# Mutating an antibody Fv against an ABM domain protein

The target, an ABM domain-containing protein from Actinomycetota: MVLEVTLIDVLPGRDGDFLEAYRLARPLIAGADGCRSVRVKRGTEASTRFLLLVEWDSIEAHEQNFRRTERFAQWRASIATTLAQPPLAEYFTDVIPDDARPHPDHDFFAA

The starting Fv, heavy and light chains: VH: EVQLLESGGGLVQPGGSLRLSCAASGFTFSGYVMSWVRQAPGKGLEWVSAISGLGGTPYYADSVKGRFTISRDNSKNTLYLQMNSLRAEDTAVYYCAKLPASDGYWGQGTLVTVSS VL: DIQMTQSPSSLSASVGDRVTITCRASQSVFQFLNWYQQKPGKAPKLLIYAADNLESGVPSRFSGSGSGTDFTLTISSLQPEDFATYYCQQWDDDGYITFGQGTKVEIK

Predicted starting complex, target first:
Amino acid sequence: MVLEVTLIDVLPGRDGDFLEAYRLARPLIAGADGCRSVRVKRGTEASTRFLLLVEWDSIEAHEQNFRRTERFAQWRASIATTLAQPPLAEYFTDVIPDDARPHPDHDFFAA
Amino acid sequence: EVQLLESGGGLVQPGGSLRLSCAASGFTFSGYVMSWVRQAPGKGLEWVSAISGLGGTPYYADSVKGRFTISRDNSKNTLYLQMNSLRAEDTAVYYCAKLPASDGYWGQGTLVTVSS
Amino acid sequence: DIQMTQSPSSLSASVGDRVTITCRASQSVFQFLNWYQQKPGKAPKLLIYAADNLESGVPSRFSGSGSGTDFTLTISSLQPEDFATYYCQQWDDDGYITFGQGTKVEIK
């Protein structure tokens, strides 16, 4: 399992438009085979900077089931006009296994 | 204010190696894609390489792939370019650039001359 | 790879002229096209990002337009300090970057 981290920079004044587009388009990512979760966070220093966090079964799942498919084309089309530059995905893996708590609905980030 | 300062250029023989550095300040370095762009004497701009901020994913132009290695040290706010197997056609001014989200910046450049 | 073709390669113009430079991509780059100015002996300077967004501190006589494959940089009234070489640059979804070959604007 890998975490996709994608920094998204939107055009000045377009943060609201991006968030609305994301809300409508999120199922394109979340519905892709091998996707486990999708979250977006706003930057505290710049209101036009966002962090897209997606858990995938593997890098291959992201590539084969989303990035190289019509789902990605639709996702990109929905947000593209709000972007200052193309977002680029990066992948991270665990260095220490996640806490395997018996309460998945309370597995909030500890920060 | 954003500042980028390249160093490490010089004269080297064909087949030799150089390591370029770019010291960055005035922004959250780890949050940005950084790039090397070169310009041969009397020629246009040619992209060389880029590296993503957090994960350090490298990208290379075909002309340098396998010979050049881009890297970054986010703890030192420094971008690097290791250049191996240098050729005469690598002779250029090498610029460090913060890729533009909304405020792109370039360093002053450092000259690399590859000559016998 | 996406090819970027600028036109013209050079032009001669007088102070006060309207100058138009075009850039064409071999396939769509959406609006992810930037324009740079470079004066002799200097580093390039960003003018326009995302096709039509003016960089802070850049005079309003500079403007950009276009999307997809065809883009234009316009200088509405050329000033003495605008004699320079201009480059377009695209940045694609896979992280690759390409510059146009440049357009030199010279005094007539």

In the starting model, the heavy chain meets strand residues Leu7, Arg49 and Glu90 of the target. The light chain covers the target's Leu11, its loop from Leu83 to Pro86, and a helical surface bearing Arg67 and Arg76. Numbering is sequential along each chain, and antibody residues are marked heavy or light.

All structures and binding effects here, however plausible, are predictions rather than measurements. Each mutant is built on the current lead and compared with it, beginning with the starting Fv.

## Heavy L54K, light F32E

Predicted affinity falls sharply, and the mutant cannot be placed reliably on the target. In the lead, heavy Leu54 rests against target Leu7, and light Phe32 covers the Leu83–Pro86 loop. Charged side chains probably suit these largely nonpolar contacts poorly.

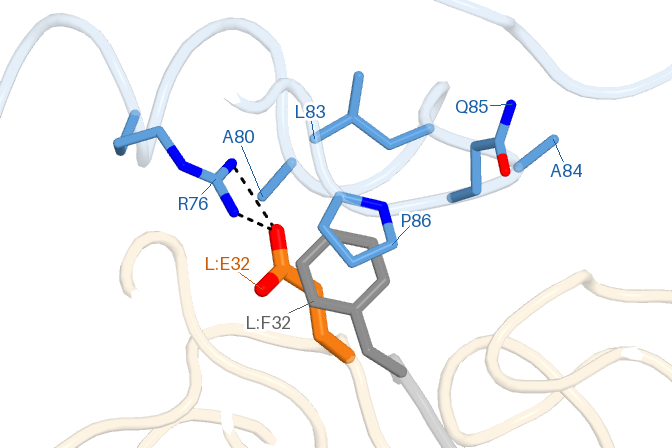
Light F32E beside target Leu83 to Pro86, with the old side chain gray, the new one orange and target residues blue. Only one of the repeated predictions is pictured each time, with dashes for its possible hydrogen bonds; only those that persist from model to model count as bonds in the text.

## Heavy G55S, light F32I, light D93G

This mutant is far less likely to bind, by the model, and its pose is uncertain. Light Ile32 lacks the flat ring that covered the loop, and light Gly93 cannot keep aspartate's salt bridge to target Arg76. Heavy position 55, whose backbone bonds to target Glu90, changes too, so the cause is unresolved.

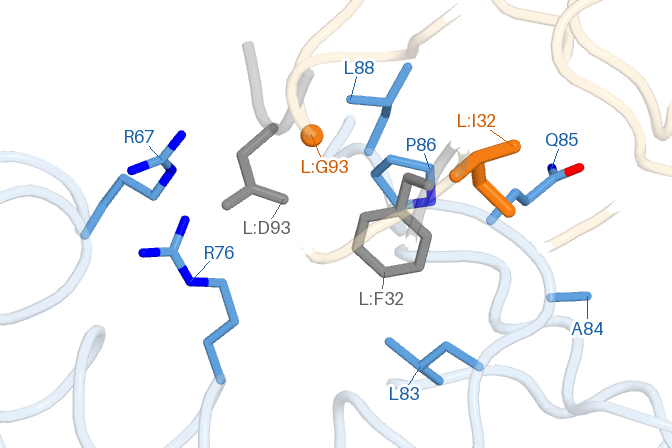
Light F32I and D93G, overlaid on the earlier design's pose, near target Arg67, Arg76 and Pro86.

## Heavy G31F, light F32M, light D93S

The result is a large predicted loss, again without a dependable pose. Flexible methionine replaces the light Phe32 ring, the charge facing target Arg76 disappears, and bulk arrives where the heavy Gly31 backbone bonds to target Arg49. Any of these could contribute.

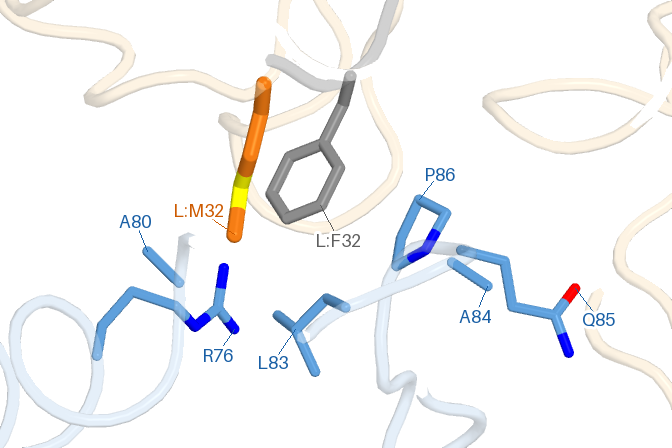
Light F32M with target Arg76, Ala80 and Leu83 to Pro86.

## Light F30W, light W91Q

Predicted affinity rises. Light Trp30 keeps phenylalanine's contacts with target Arg76 and Ala80 and adds Ala77, suggesting that this alanine-rich helix accommodates a broader ring. Light Gln91 retains target Pro86 but releases Gln85, which heavy Pro100 now contacts. Both mutations enter the current lead, their individual effects unknown.

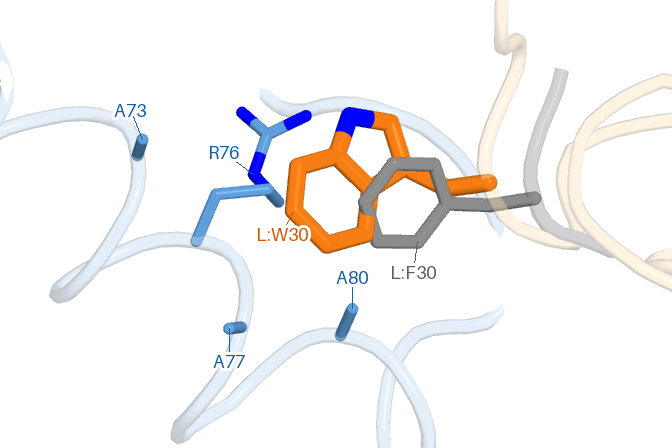
Light F30W beside target Ala73, Arg76, Ala77 and Ala80.

## Heavy G31A, heavy Y32T, light F32H

These mutations are predicted to weaken binding. Light His32 preserves the loop contacts and hydrogen-bonds to target Arg76. However, heavy Ala31 loses the backbone bond to target Arg49, and heavy Thr32 has no lasting contact. Bonds from heavy Gly56 to target Glu90 and light Gln31 to target Ala80 also vanish, so the damage may be distributed.

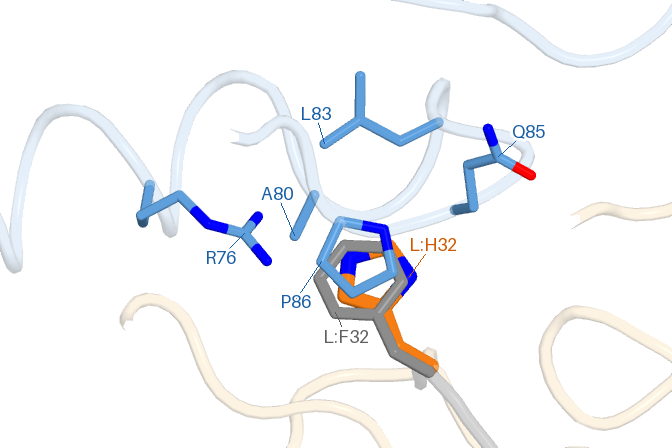
Light F32H among target Arg76, Leu83, Gln85 and Pro86.

## Heavy Y32L, heavy G55N, light Y49D

The combination is computed to be unfavorable. Heavy Asn55 adds contacts with target Tyr91 and Phe92, but light Asp49 gives up tyrosine's contact with target Leu11, a poor partner for a carboxylate. Heavy Leu32 makes no stable contact, and heavy Gly31 and Gly56 lose their backbone bonds. These losses apparently outweigh the additions.

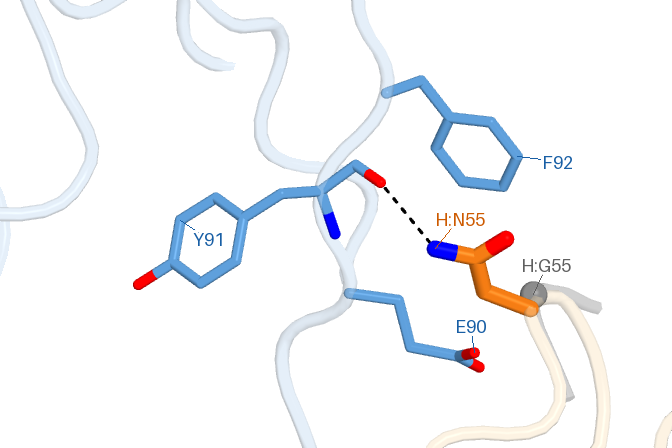
Heavy G55N against target Glu90, Tyr91 and Phe92.

## Light Q31V

This single mutation brings a predicted gain and joins the current lead. Light Gln31 hydrogen-bonded to the backbone of target Ala80. Valine instead nestles against Ala80 and Thr81, while neighboring light Trp30 reaches target Ala73. A compact nonpolar group seems to fit these small helix residues better than a flexible amide.

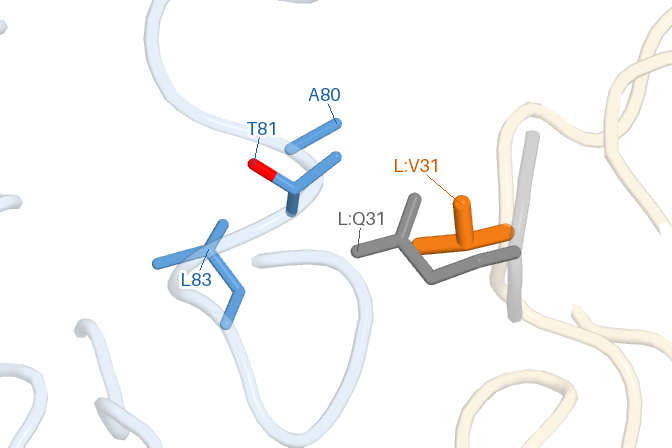
Light Q31V near target Ala80, Thr81 and Leu83.

## Light G95Y

Predicted affinity falls. Glycine only grazed target Leu88, whereas tyrosine contacts Leu88 and Ala89 and bonds to the Ala89 backbone. Meanwhile, light Asp93 loses its backbone bond to target Arg67 and its contact with Phe72, and heavy Leu54 leaves target Leu7. The added ring probably displaces more useful interactions.

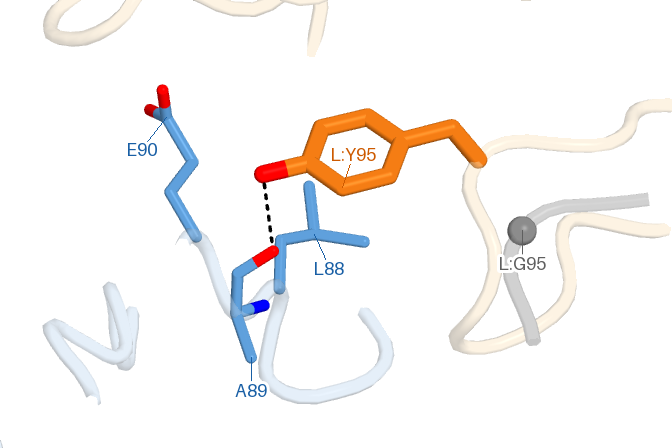
Light G95Y alongside target Leu88, Ala89 and Glu90.

## Heavy S52K, light Y49L, light N53Y

This set is predicted to strengthen binding and becomes the current lead. Heavy Lys52 trades serine's hydrogen bond to target Glu90 for packing along Leu88 and Glu90 and a bond to the Ala89 backbone. Its positive charge may also suit the nearby acid.

Light Leu49 and Tyr53 keep contact with target Leu11, light Ala50 joins them, and Tyr53 extends to target Pro12, giving that patch a broader nonpolar cover. Light Asp94 loses its salt bridge to target Arg68. Credit cannot be divided among the mutations.

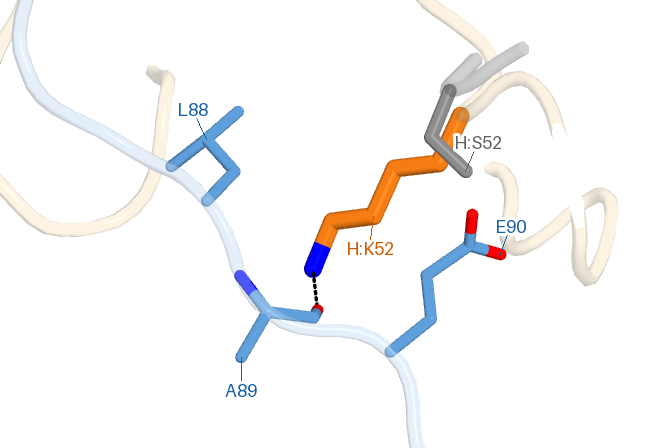
Heavy S52K with target Leu88, Ala89 and Glu90.

## Heavy T57D, light F32Y, light D93A

The model gives a large loss of affinity. Light Phe32 reached target Arg76, Ala80, Leu83, Gln85 and Pro86, but tyrosine keeps only Pro86, perhaps because its hydroxyl does not fit. Light Ala93 abandons target Arg67, Phe72 and Arg76. Heavy Asp57 makes no lasting contact, though threonine made little.

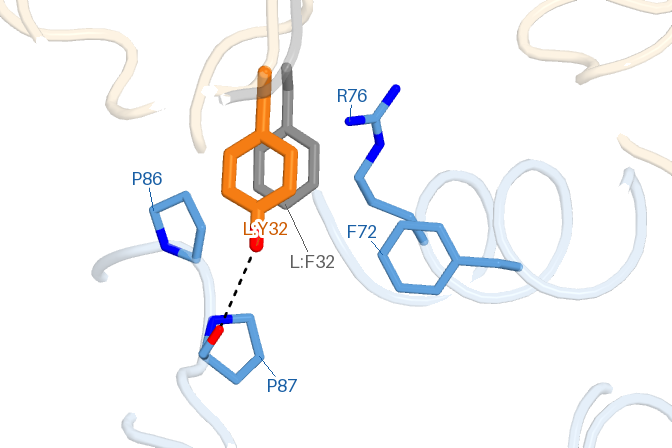
Light F32Y, with the old binder overlaid on the new pose, near target Phe72, Arg76, Pro86 and Pro87.

## Light L49W, light D93Y

Predicted affinity drops steeply, and no reliable pose emerges. Light Tyr93 removes the charge paired with target Arg76 and adds bulk near Phe72. Light Trp49 may also crowd target Leu11, although tyrosine fitted there earlier.

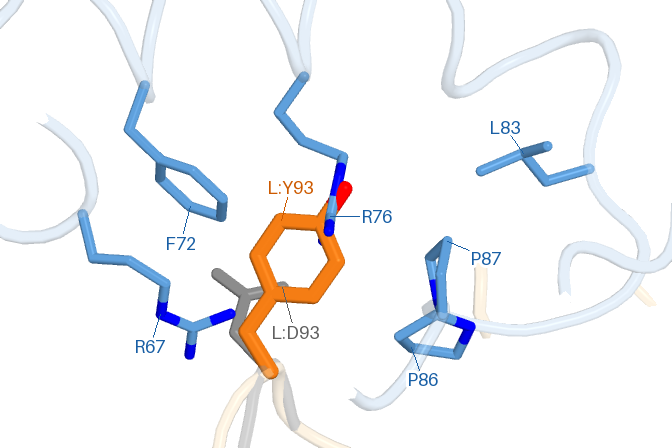
Light D93Y, overlaid on the earlier design's pose, among target Arg67, Phe72 and Arg76.

## Heavy L54I, heavy G55D, light Y53S

This mutant is less likely to bind, by the model. Heavy Ile54 exchanges target Leu7 for Glu90 and Phe92. Heavy Asp55 bonds to the target Tyr91 backbone but sits close to Glu90, where like charges should repel. Light Ser53 surrenders most of the cover over target Leu11 and Pro12.

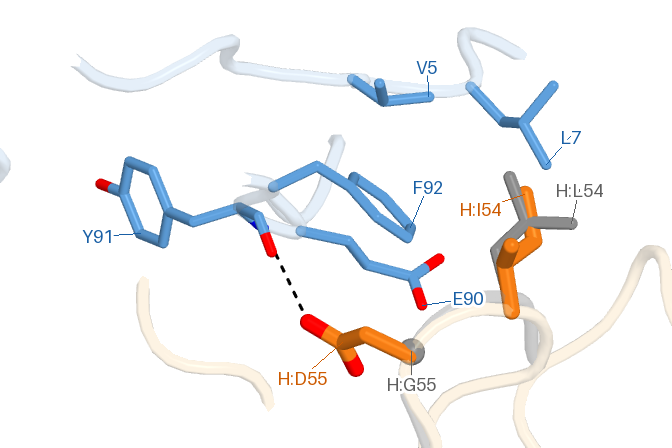
Heavy L54I and G55D near target Leu7, Glu90, Tyr91 and Phe92.

## Heavy L99F, light D93E

Predicted affinity is essentially unchanged, so the lead stays. Light Glu93 preserves the salt bridge to target Arg76, the backbone bond to Arg67 and the contact with Phe72, suggesting that either acid serves. Heavy Phe99, like leucine, only brushes target Gln85.

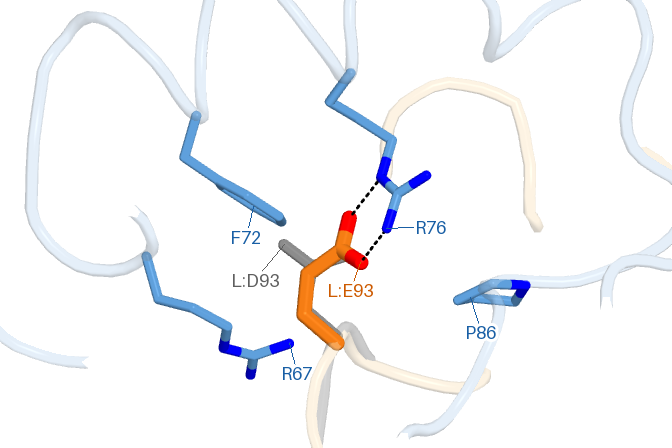
Light D93E with target Arg67, Phe72 and Arg76.

## Heavy V33G, heavy G55S, light D94S

Together these give a predicted loss. Light Ser94 forfeits the salt bridge to target Arg67, and light Asp93 slips off target Phe72. Heavy Gly33 loses valine's marginal contact with target Leu88. Heavy Ser55 adds a hydrogen bond to target Glu90 as heavy Gly56 loses its own.

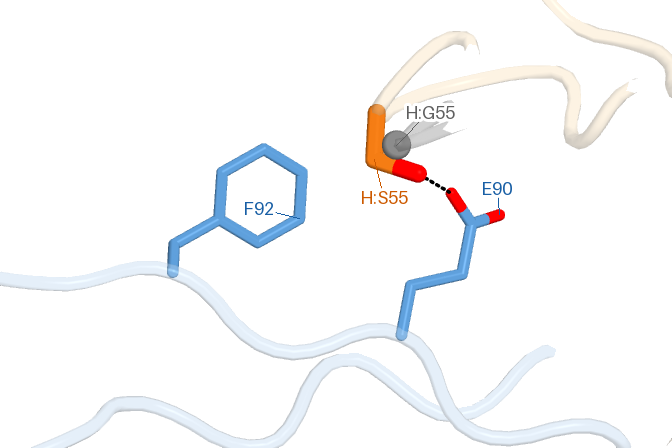
Heavy G55S beside target Glu90 and Phe92.

## Heavy G55S

Alone, this mutation is computed to be about neutral and is not kept. The serine's new bond to target Glu90 seems to be offset as heavy Gly56 releases Glu90 and heavy Lys52 leaves target Leu88. The previous mutant's loss therefore probably comes from heavy V33G or light D94S, with the broken salt bridge the likelier cause.

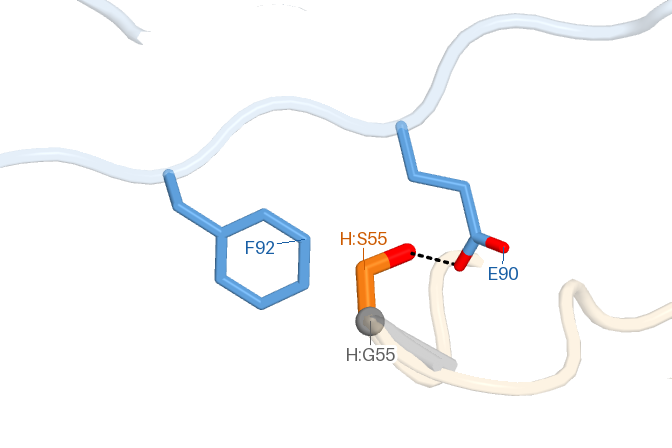
Heavy G55S as a single mutation, with target Glu90 and Phe92.

## Heavy L54Y, light D93S

The pair is predicted to weaken binding. Heavy Tyr54 keeps the backbone bond to target Glu90 but misses Leu7. Light Ser93 still bonds to target Arg67, yet loses Phe72 and offers Arg76 only a neutral hydrogen bond, probably a poor substitute for the salt bridge.

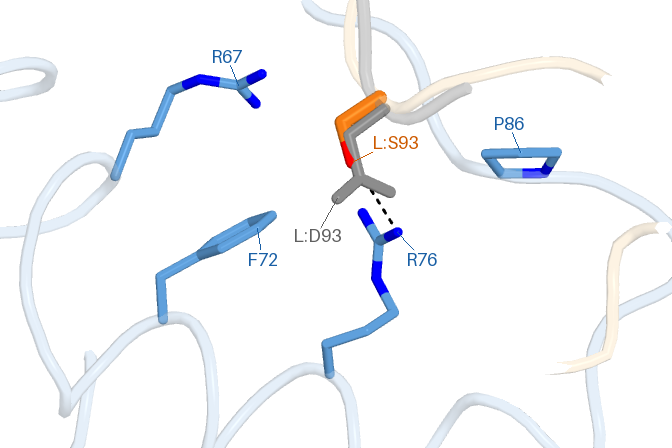
Light D93S among target Arg67, Phe72 and Arg76.

## Heavy K52E, light Q91H

These mutations are computed to be strongly unfavorable, leaving the pose undetermined. Heavy Glu52 reverses the charge beside target Glu90, making repulsion a plausible cause. Light His91 also alters the side chain resting against target Pro86, and its share is unknown.

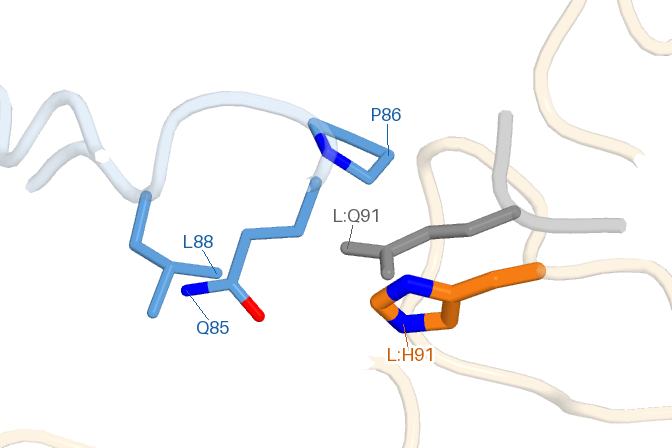
Light Q91H near target Gln85, Pro86 and Leu88.

## Heavy L54Q

Predicted affinity falls. Glutamine keeps the backbone bond to target Glu90 but lies against that residue instead of Leu7, and heavy Gly55 and Gly56 both lose their bonds to Glu90. Leucine's fit against Leu7 may help position the whole turn.

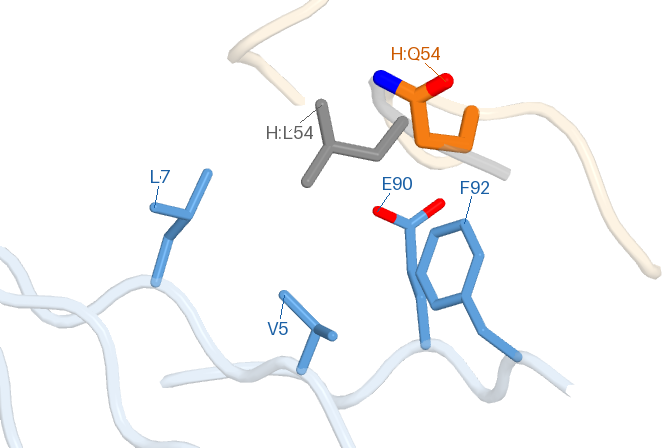
Heavy L54Q with target Val5, Leu7, Glu90 and Phe92.

## The resulting design

The best design carries heavy S52K and light F30W, Q31V, Y49L, N53Y and W91Q. Its predicted affinity is far above that of the starting Fv, and its interface is modelled with confidence.

Its sequence: VH: EVQLLESGGGLVQPGGSLRLSCAASGFTFSGYVMSWVRQAPGKGLEWVSAIKGLGGTPYYADSVKGRFTISRDNSKNTLYLQMNSLRAEDTAVYYCAKLPASDGYWGQGTLVTVSS VL: DIQMTQSPSSLSASVGDRVTITCRASQSVWVFLNWYQQKPGKAPKLLILAADYLESGVPSRFSGSGSGTDFTLTISSLQPEDFATYYCQQQDDDGYITFGQGTKVEIK

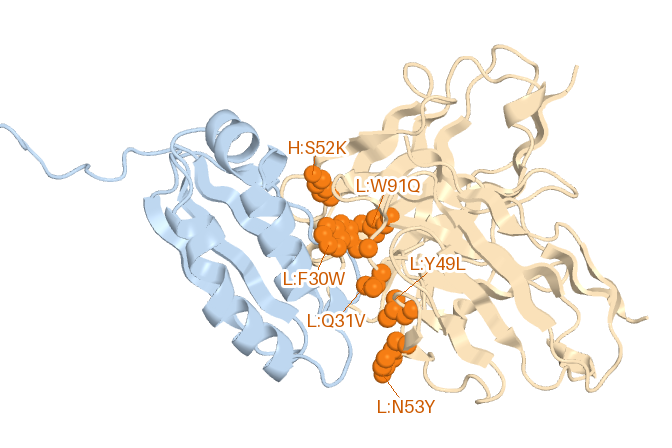
The whole final complex, with the target pale blue, the Fv pale orange and side chains that differ from the start as orange spheres.

## What this target wants

The predictions favor nonpolar cover over the target's Arg76–Thr81 helix segment and the following loop: a broad ring at light 30, compact valine at light 31 and phenylalanine at light 32. Every mutant replacing light Phe32 fares worse, though each carries other mutations too. Target Leu11 and Pro12 appear to suit leucine at light 49 and an aromatic ring at light 53.

Charge is favored where it finds a partner: aspartate or glutamate at light 93 for target Arg76, and aspartate at light 94 for target Arg67. Around target Glu90, the model favors lysine at heavy 52, leucine at heavy 54 reaching target Leu7, and glycine or serine at heavy 55, leaving the turn's backbone available for hydrogen bonding.

The predictions argue against acids near target Glu90, small polar or charged groups over target Leu11, and a bulky ring at light 95. New contacts are a poor trade when they displace the ones that already hold the interface together.